Client: The target is a type 12 methyltransferase from Pseudomonadota, and the binder is a 77-residue minibinder.

Target sequence: MIEHEKNRLDKIAGFYHSSEAAEAVDHFHLYLRDVTIPEDGGRSALELGCGSGRWTSVLCERYQEVDVVDAAADLVEQVVSAFKGKRAVIHGHVSLIEDFLKSTSRTWQHVYLTMLLEHVEDPIDILTKARKACDQDGSIFVAVPNASSIHRVIAKRAGLIGDIDELSTSDLKVGHRRVYTLDLLKDHLIEAGFSITEVIPLGLKPITHQQMRALPDSILWALCQSGDLVPENPAYWVVRAKA

Starting binder: SEIEEVFIEGFEEELEESGVEPSKLVKYLSEQISYLKELLKEYEKKGKDTSEFMEVLDQLEEAIDQLKEIVEEEESS

Predicted complex (target, then binder):
Amino acid sequence: MIEHEKNRLDKIAGFYHSSEAAEAVDHFHLYLRDVTIPEDGGRSALELGCGSGRWTSVLCERYQEVDVVDAAADLVEQVVSAFKGKRAVIHGHVSLIEDFLKSTSRTWQHVYLTMLLEHVEDPIDILTKARKACDQDGSIFVAVPNASSIHRVIAKRAGLIGDIDELSTSDLKVGHRRVYTLDLLKDHLIEAGFSITEVIPLGLKPITHQQMRALPDSILWALCQSGDLVPENPAYWVVRAKA
Amino acid sequence: SEIEEVFIEGFEEELEESGVEPSKLVKYLSEQISYLKELLKEYEKKGKDTSEFMEVLDQLEEAIDQLKEIVEEEESS
């Protein structure tokens, strides 16, 4: 294992042992961020929901201008402060995402909705507004947990859940309002007026995140890279779509 | 082992969060480990080295056996 990668995995493991960070990021979530950056980068990106800024840091390396939106004022201030004065020009917006999208007349080359649509009240409304925030020939990138991830399929077979799109107790605890299937995500994107250009199955999640704490970092990293072993049942769906 | 101890802790946390019947959770975890082992055998056929992962799965099976005994004793009392 490369020393740089080992240090990154050590940070992830430390994060999971902290109660403050336990709900925000897991190994698959961080790997998702690593692989969703388009190779072609660009001039401008809008991040809807910036959280602690891990995705923001990657965007700031690839884009000349990055705008971030989050309702949590302290998170926006923290993220902007961390990246102000560096290569990319960063702008922070303390707002509900719906309100920001309604009020802005600006457009961006690429709009990122990572781990967002499972939390929102009306995903089609947000997607419709996000489409208006896309430049001509602009794209959105959406990442969501997969209802048919292997761990959920086996949970249904074992009788722990009735349907694969059923919200678990853990889902409700972190504020999830729905569990996306690929078909549902596609339906929402198409209804909002997007043309889907790419679907990426990402990661393998065989057991719950509480149970995954037992696994050595080398195994967790291998699981992040193994979505191709389960192309119908990955941990996450990543979708690129054009306005 | 540390792997077994953390796994058992995660089982207890999952029970508290989910409220599911312990025997169902044990059954679920056992089926998950069995599935992973079969998946790794297919990976071995492609020439990949799975020995470290298989060793971890063996340790998890030992933890599951301990959990099965504990759950069976509680349900019989």

What is the site like?

Consultant: It combines a helical stretch around I150 to A158, a loop including L204 and P206, and helical residues from Q210 to L229. Much of it is nonpolar, with polar groups such as R157, Q211 and R213 mixed in. All the structures and outcomes here come from computation, and none has been checked by experiment.

Client: The first step is E21N, in a binder loop. What does the glutamate touch?

Consultant: The starting design cannot be placed reliably on the target, so no contacts can be assigned. The variant scores about level with it and is not kept. Its placement is just as uncertain, so removing this charge teaches us little.

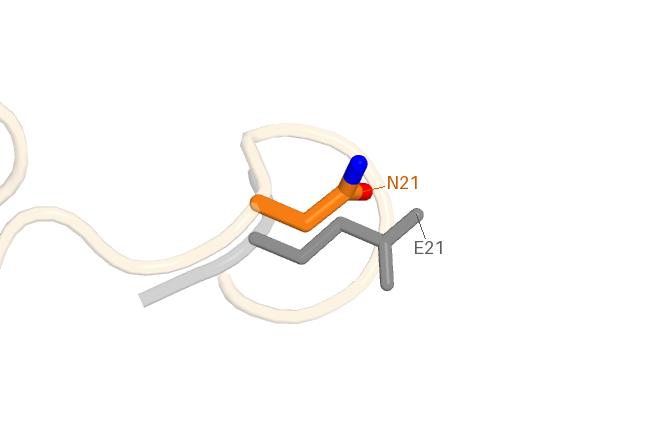
E21N, with the old side chain gray and the new one orange; target residues, blue in close-ups, are too distant to appear. Here and below, any dashes link polar atoms that lie close in one sampled model; only those that persist from model to model count as bonds in the text.

Client: What about E52V, in the binder's third helix?

Consultant: E52 likewise has no assignable partner. The prediction is essentially unchanged, and the start remains the running best. Trading an acid for a small hydrophobic group here leaves the binding mode unresolved.

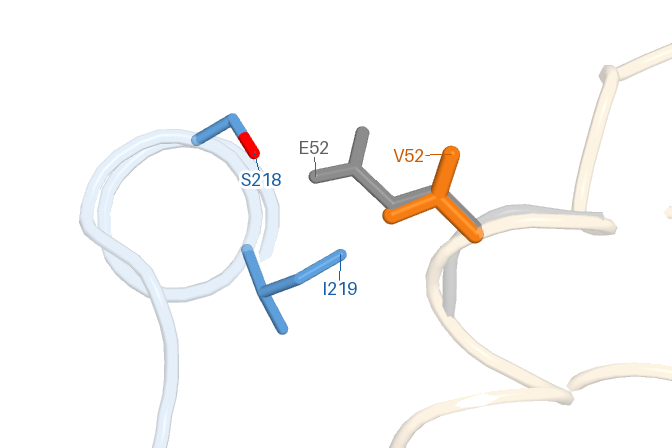
E52V beside target residues S218 and I219.

Client: Next come S18T in helix 1 and L29N in helix 2, together.

Consultant: Neither old residue has dependable contacts to compare. The pair comes out ahead in the prediction and becomes the running best. The binder now takes a defined position, although T18 makes no consistent contact and N29 only grazes the target's Q211. The effect may be indirect, through how the helices sit together, and neither replacement can be credited alone.

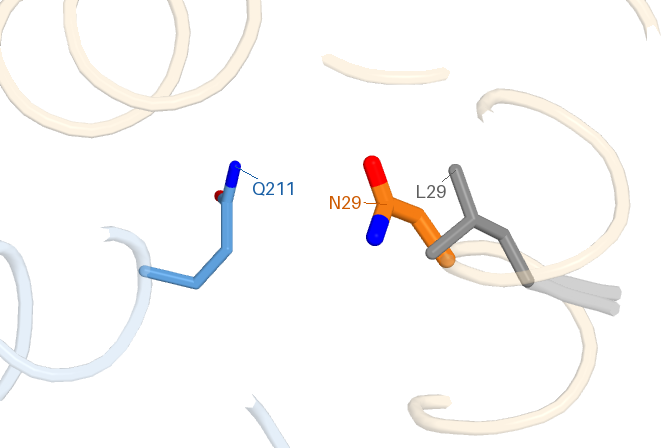
L29N with target residue Q211.

Client: On that background, how do F7M and K24R fare?

Consultant: F7, in helix 1, rests against the target's Q211 and A214, and K24, in helix 2, against its L160. This variant scores below the running best. It no longer has a reliable placement. Flexible methionine may be a poor substitute for a flat ring, but the arginine could also be responsible.

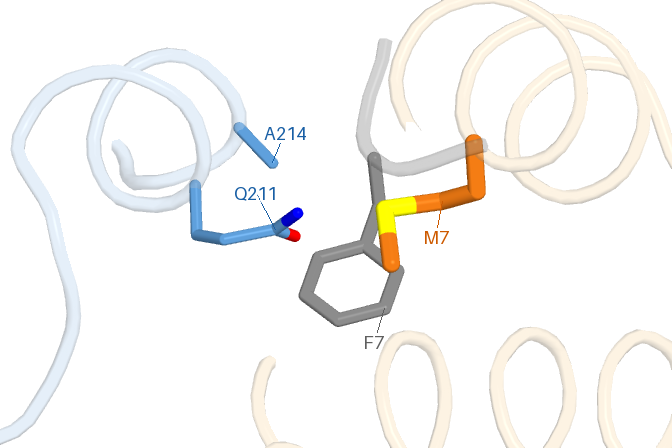
F7M laid onto the earlier design's pose, with target residues Q211 and A214.

Client: And E14P with L39V?

Consultant: E14, in helix 1, brushes the target's T208 and Q210, while L39, in helix 2, sits against its L204. Together the replacements come out far behind in the prediction, with no trustworthy pose. Proline tends to break helices, and valine has less reach than leucine, so either could contribute.

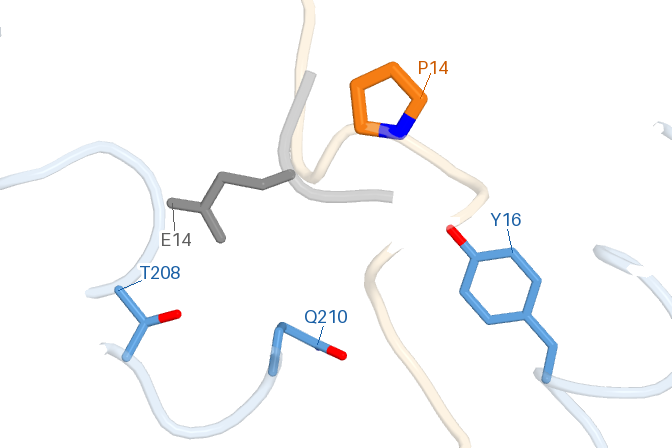
E14P superimposed on the earlier pose, near target residues Y16, T208 and Q210.

Client: What happens with F11H, in helix 1?

Consultant: F11 makes only glancing contact with the target's Q211. Histidine scores far below the running best, and the placement becomes uncertain. So light a contact does not explain the drop; perhaps phenylalanine supports the binder's own core in a way the more polar ring cannot.

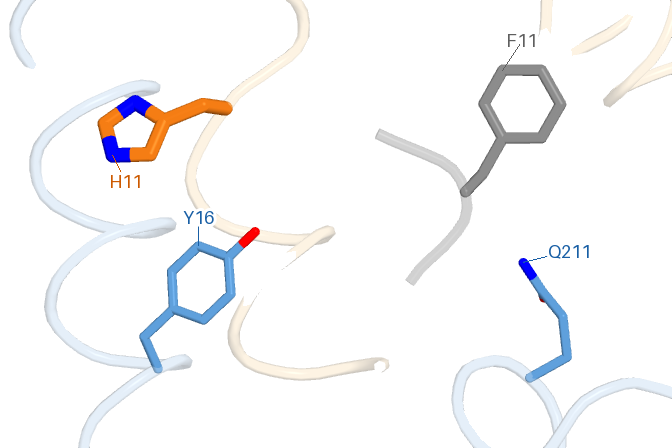
F11H laid onto the earlier pose, with target residues Y16 and Q211.

Client: How about L36I, in helix 2?

Consultant: L36 lies against P206 in the target's loop. The result is roughly a tie, so leucine stays. Isoleucine meets the same proline, suggesting that either shape serves. Elsewhere, the binder's E17 takes over from E13 in hydrogen bonding to the target's Q210.

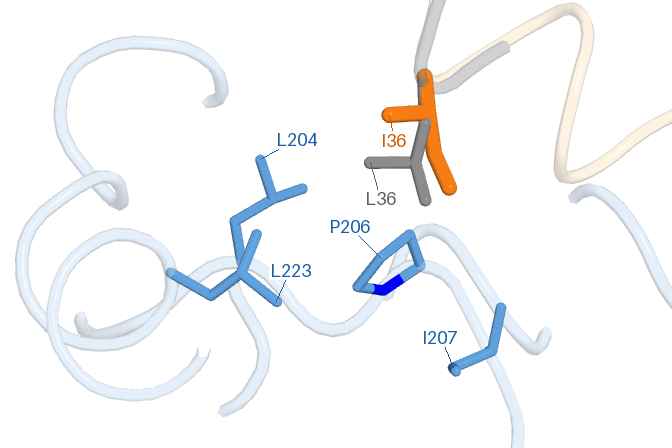
L36I among target residues L204, P206, I207 and L223.

Client: What does Y28E do, in the same helix?

Consultant: Y28 hydrogen bonds to the backbone of the target's H151 and nestles against I154, A155, A158 and L160. Glutamate comes out behind in the prediction, leaving no dependable pose. Tyrosine probably suits this spot because its ring covers nonpolar surface while its hydroxyl reaches the backbone. A shorter, charged side chain is unlikely to do both.

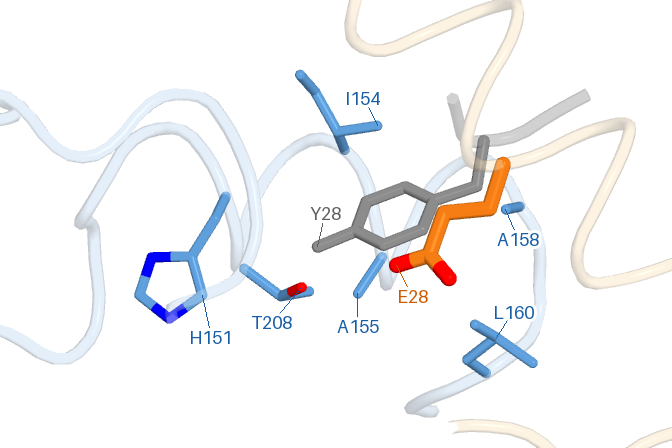
Y28E with target residues H151, I154, A155, A158 and L160.

Client: Now I3H in helix 1, along with K27Y in helix 2.

Consultant: I3 just reaches the target's A214, and K27 skims its R157 and A158. The combination scores far below the running best and cannot be positioned with confidence. Those marginal contacts offer little explanation, and the two replacements cannot be separated.

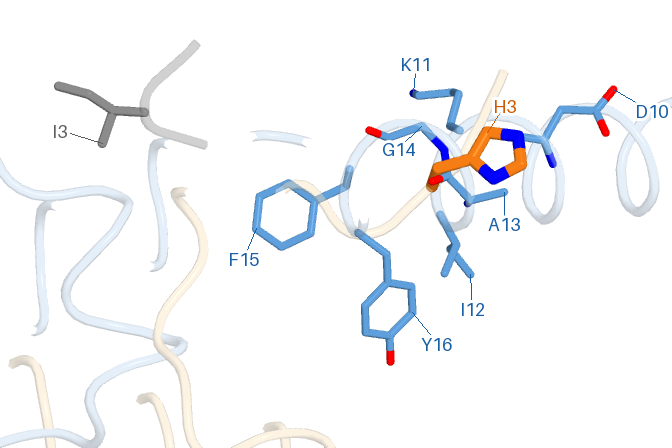
I3H overlaid on the earlier pose, with target residues D10 through Y16.

Client: Back at binder position 7, what about F7Q alone?

Consultant: The running best still has its phenylalanine against the target's Q211 and A214. In the prediction, glutamine comes out far behind, without a settled placement. This isolates position 7 and suggests that it needs hydrophobic bulk. The milder drop with methionine fits that idea, though that variant also carries K24R.

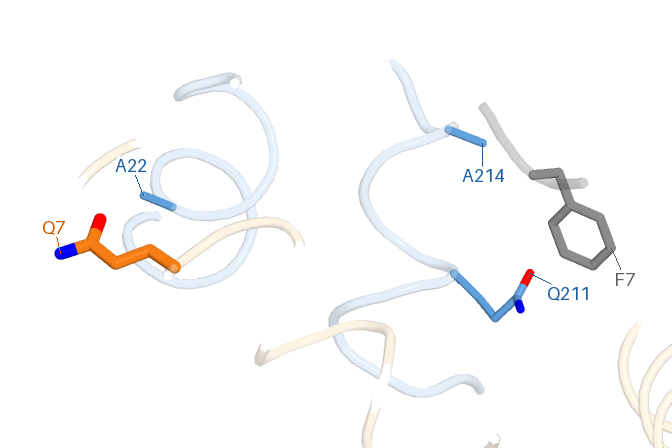
F7Q laid onto the earlier pose, with target residues A22, Q211 and A214.

Client: The next step is Y35G, in helix 2.

Consultant: Y35 leans on the target's I150 and I154. With glycine, the design scores below the running best and loses its defined pose. Removing the side chain presumably uncovers those isoleucines, and glycine may also loosen the helix.

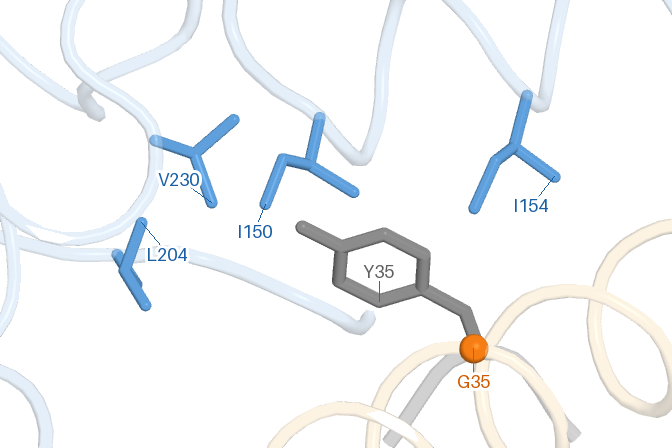
Y35G with target residues I150, I154, L204 and V230.

Client: And Y35W?

Consultant: The comparison is again with tyrosine on the target's I150 and I154. Tryptophan scores about the same and is not adopted. It keeps those contacts and adds the target's L204 and V230, but the binder's L39 leaves L204, and its Y43 loses a hydrogen bond to the target's S226. The larger ring may gain surface at its neighbours' expense.

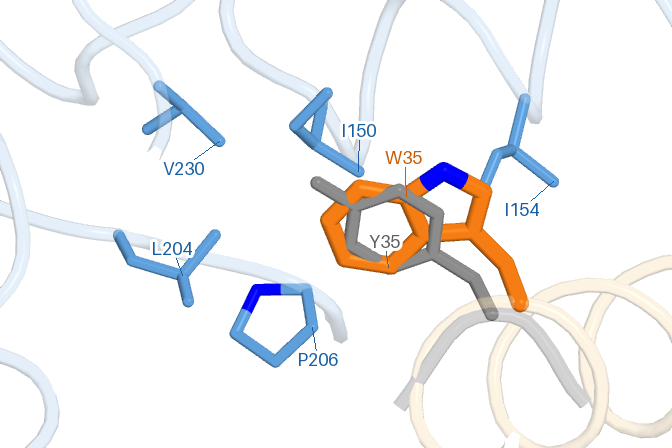
Y35W with target residues I150, I154, L204, P206 and V230.

Client: What about Y35F?

Consultant: This removes just the hydroxyl from the ring lying on those isoleucines. It comes out far ahead in the prediction and becomes the running best. F35 touches the target's I150, I154, L204 and P206. The binder also gains a salt bridge from E31 to the target's R157 and a hydrogen bond from Q32 to its Q211, though some packing elsewhere is lost. Taken together, the variants suggest a patch that prefers a wholly nonpolar ring of moderate size.

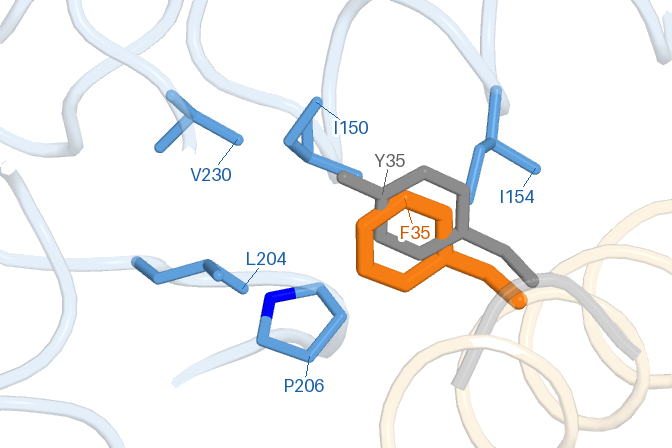
Y35F with target residues I150, I154, L204, P206 and V230.

Client: With F35 in place, how does Q32I fare?

Consultant: Q32, in helix 2, lies against the target's I154 and I207 and hydrogen bonds to Q211 and the backbone of P206. Isoleucine scores below the running best. It touches I154, P206 and I207, but its side chain cannot form hydrogen bonds, which is the likely cost. Even amid nonpolar residues, the target has polar groups that need partners.

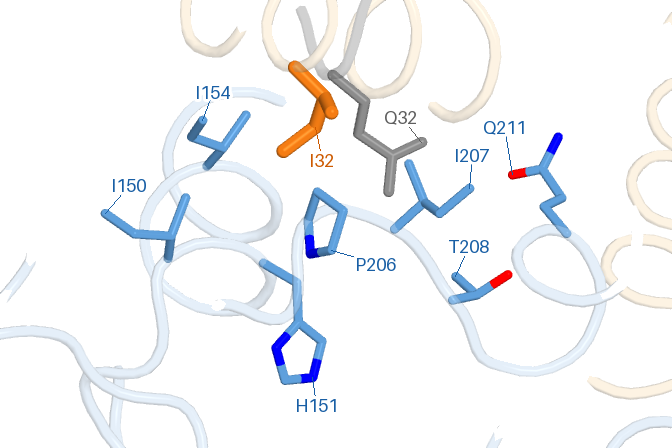
Q32I with target residues including I154, P206, I207 and Q211.

Client: What about E17I, in helix 1?

Consultant: E17 lies alongside the target's K173 and forms a salt bridge with it. This replacement comes out far behind in the prediction. I17 contacts the target's L160 instead, and the binder's K24 picks up the target's G159. The new packing apparently does not make up for leaving K173.

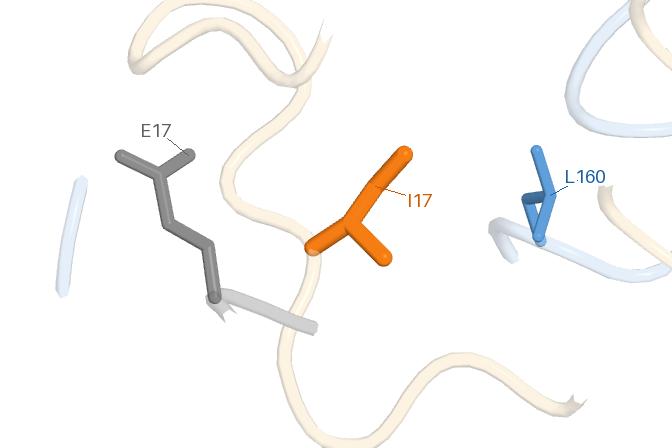
E17I with target residue L160, the old binder laid onto the new pose.

Client: Next are L39M and K46H, both in helix 2.

Consultant: L39 rests on the target's L204, and K46 lightly brushes its L229. The pair scores on a par with the running best, which stays as it is. M39 keeps L204 and also reaches L223, while H46 has no lasting contact. Both positions may be tolerant, or the effects may cancel.

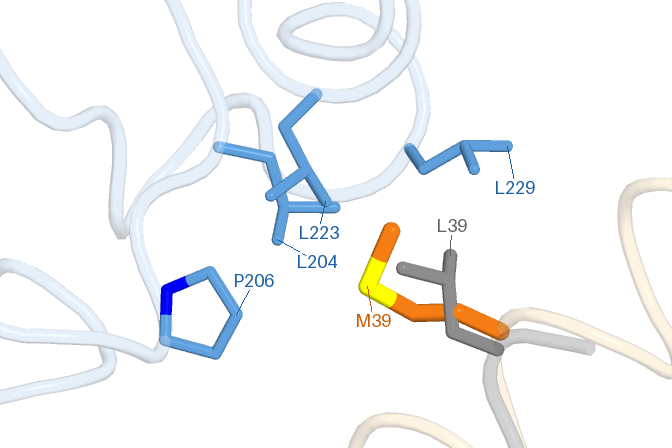
L39M among target residues L204, P206, L223 and L229.

Client: And V6T, in helix 1?

Consultant: V6 sits against the target's R213 and A214. Threonine scores above the running best and is kept. It touches the same residues, so the contacts do not explain the gain. Possibly a similarly shaped side chain with a hydroxyl is more comfortable beside a charged arginine.

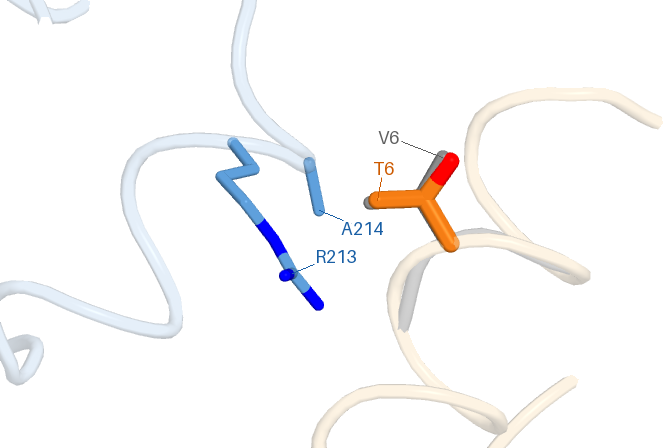
V6T with target residues R213 and A214.

Client: Which design is best overall?

Consultant: The one carrying V6T, S18T, L29N and Y35F. It scores far above the start, and its interface is predicted with confidence.

Final binder: SEIEETFIEGFEEELEETGVEPSKLVKYNSEQISFLKELLKEYEKKGKDTSEFMEVLDQLEEAIDQLKEIVEEEESS

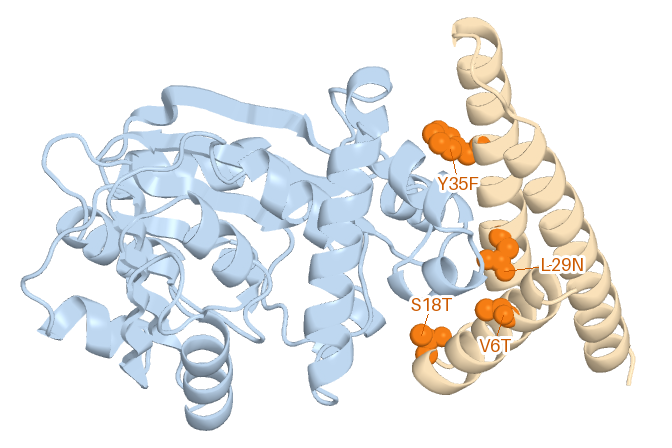
The whole final complex, with the target pale blue, the binder pale orange and side chains that differ from the start as orange spheres.

Client: So what does this target want from a binder?

Consultant: The predictions favor an interface centred on binder helix 2. Position 35 does best with phenylalanine, covering the target's I150, I154, L204 and P206, with aliphatic side chains nearby at 36 and 39. Position 28 suits tyrosine, which combines packing with a backbone hydrogen bond, and position 32 suits glutamine, bonding to the target's P206 backbone and Q211. The binder's E31 adds a salt bridge to the target's R157, though no step probes it.

On helix 1, the predictions favor threonine at 6, phenylalanine at 7 and 11, and glutamate at 17 beside the target's K173, although the final model shows that pair touching without the salt bridge. T18 and N29 are supported only as a pair. Helix 3 contributes E52, F53 and V56 around the target's P216, S218 and I219, with little evidence about alternatives.

The predictions argue against removing the rings at binder positions 7, 28 and 35, putting histidine at 11, or exchanging the polar side chains at 17 and 32 for isoleucine. They favor nonpolar side chains sized to the target's nonpolar patches, with polar partners kept where it offers a charge or a hydrogen bond.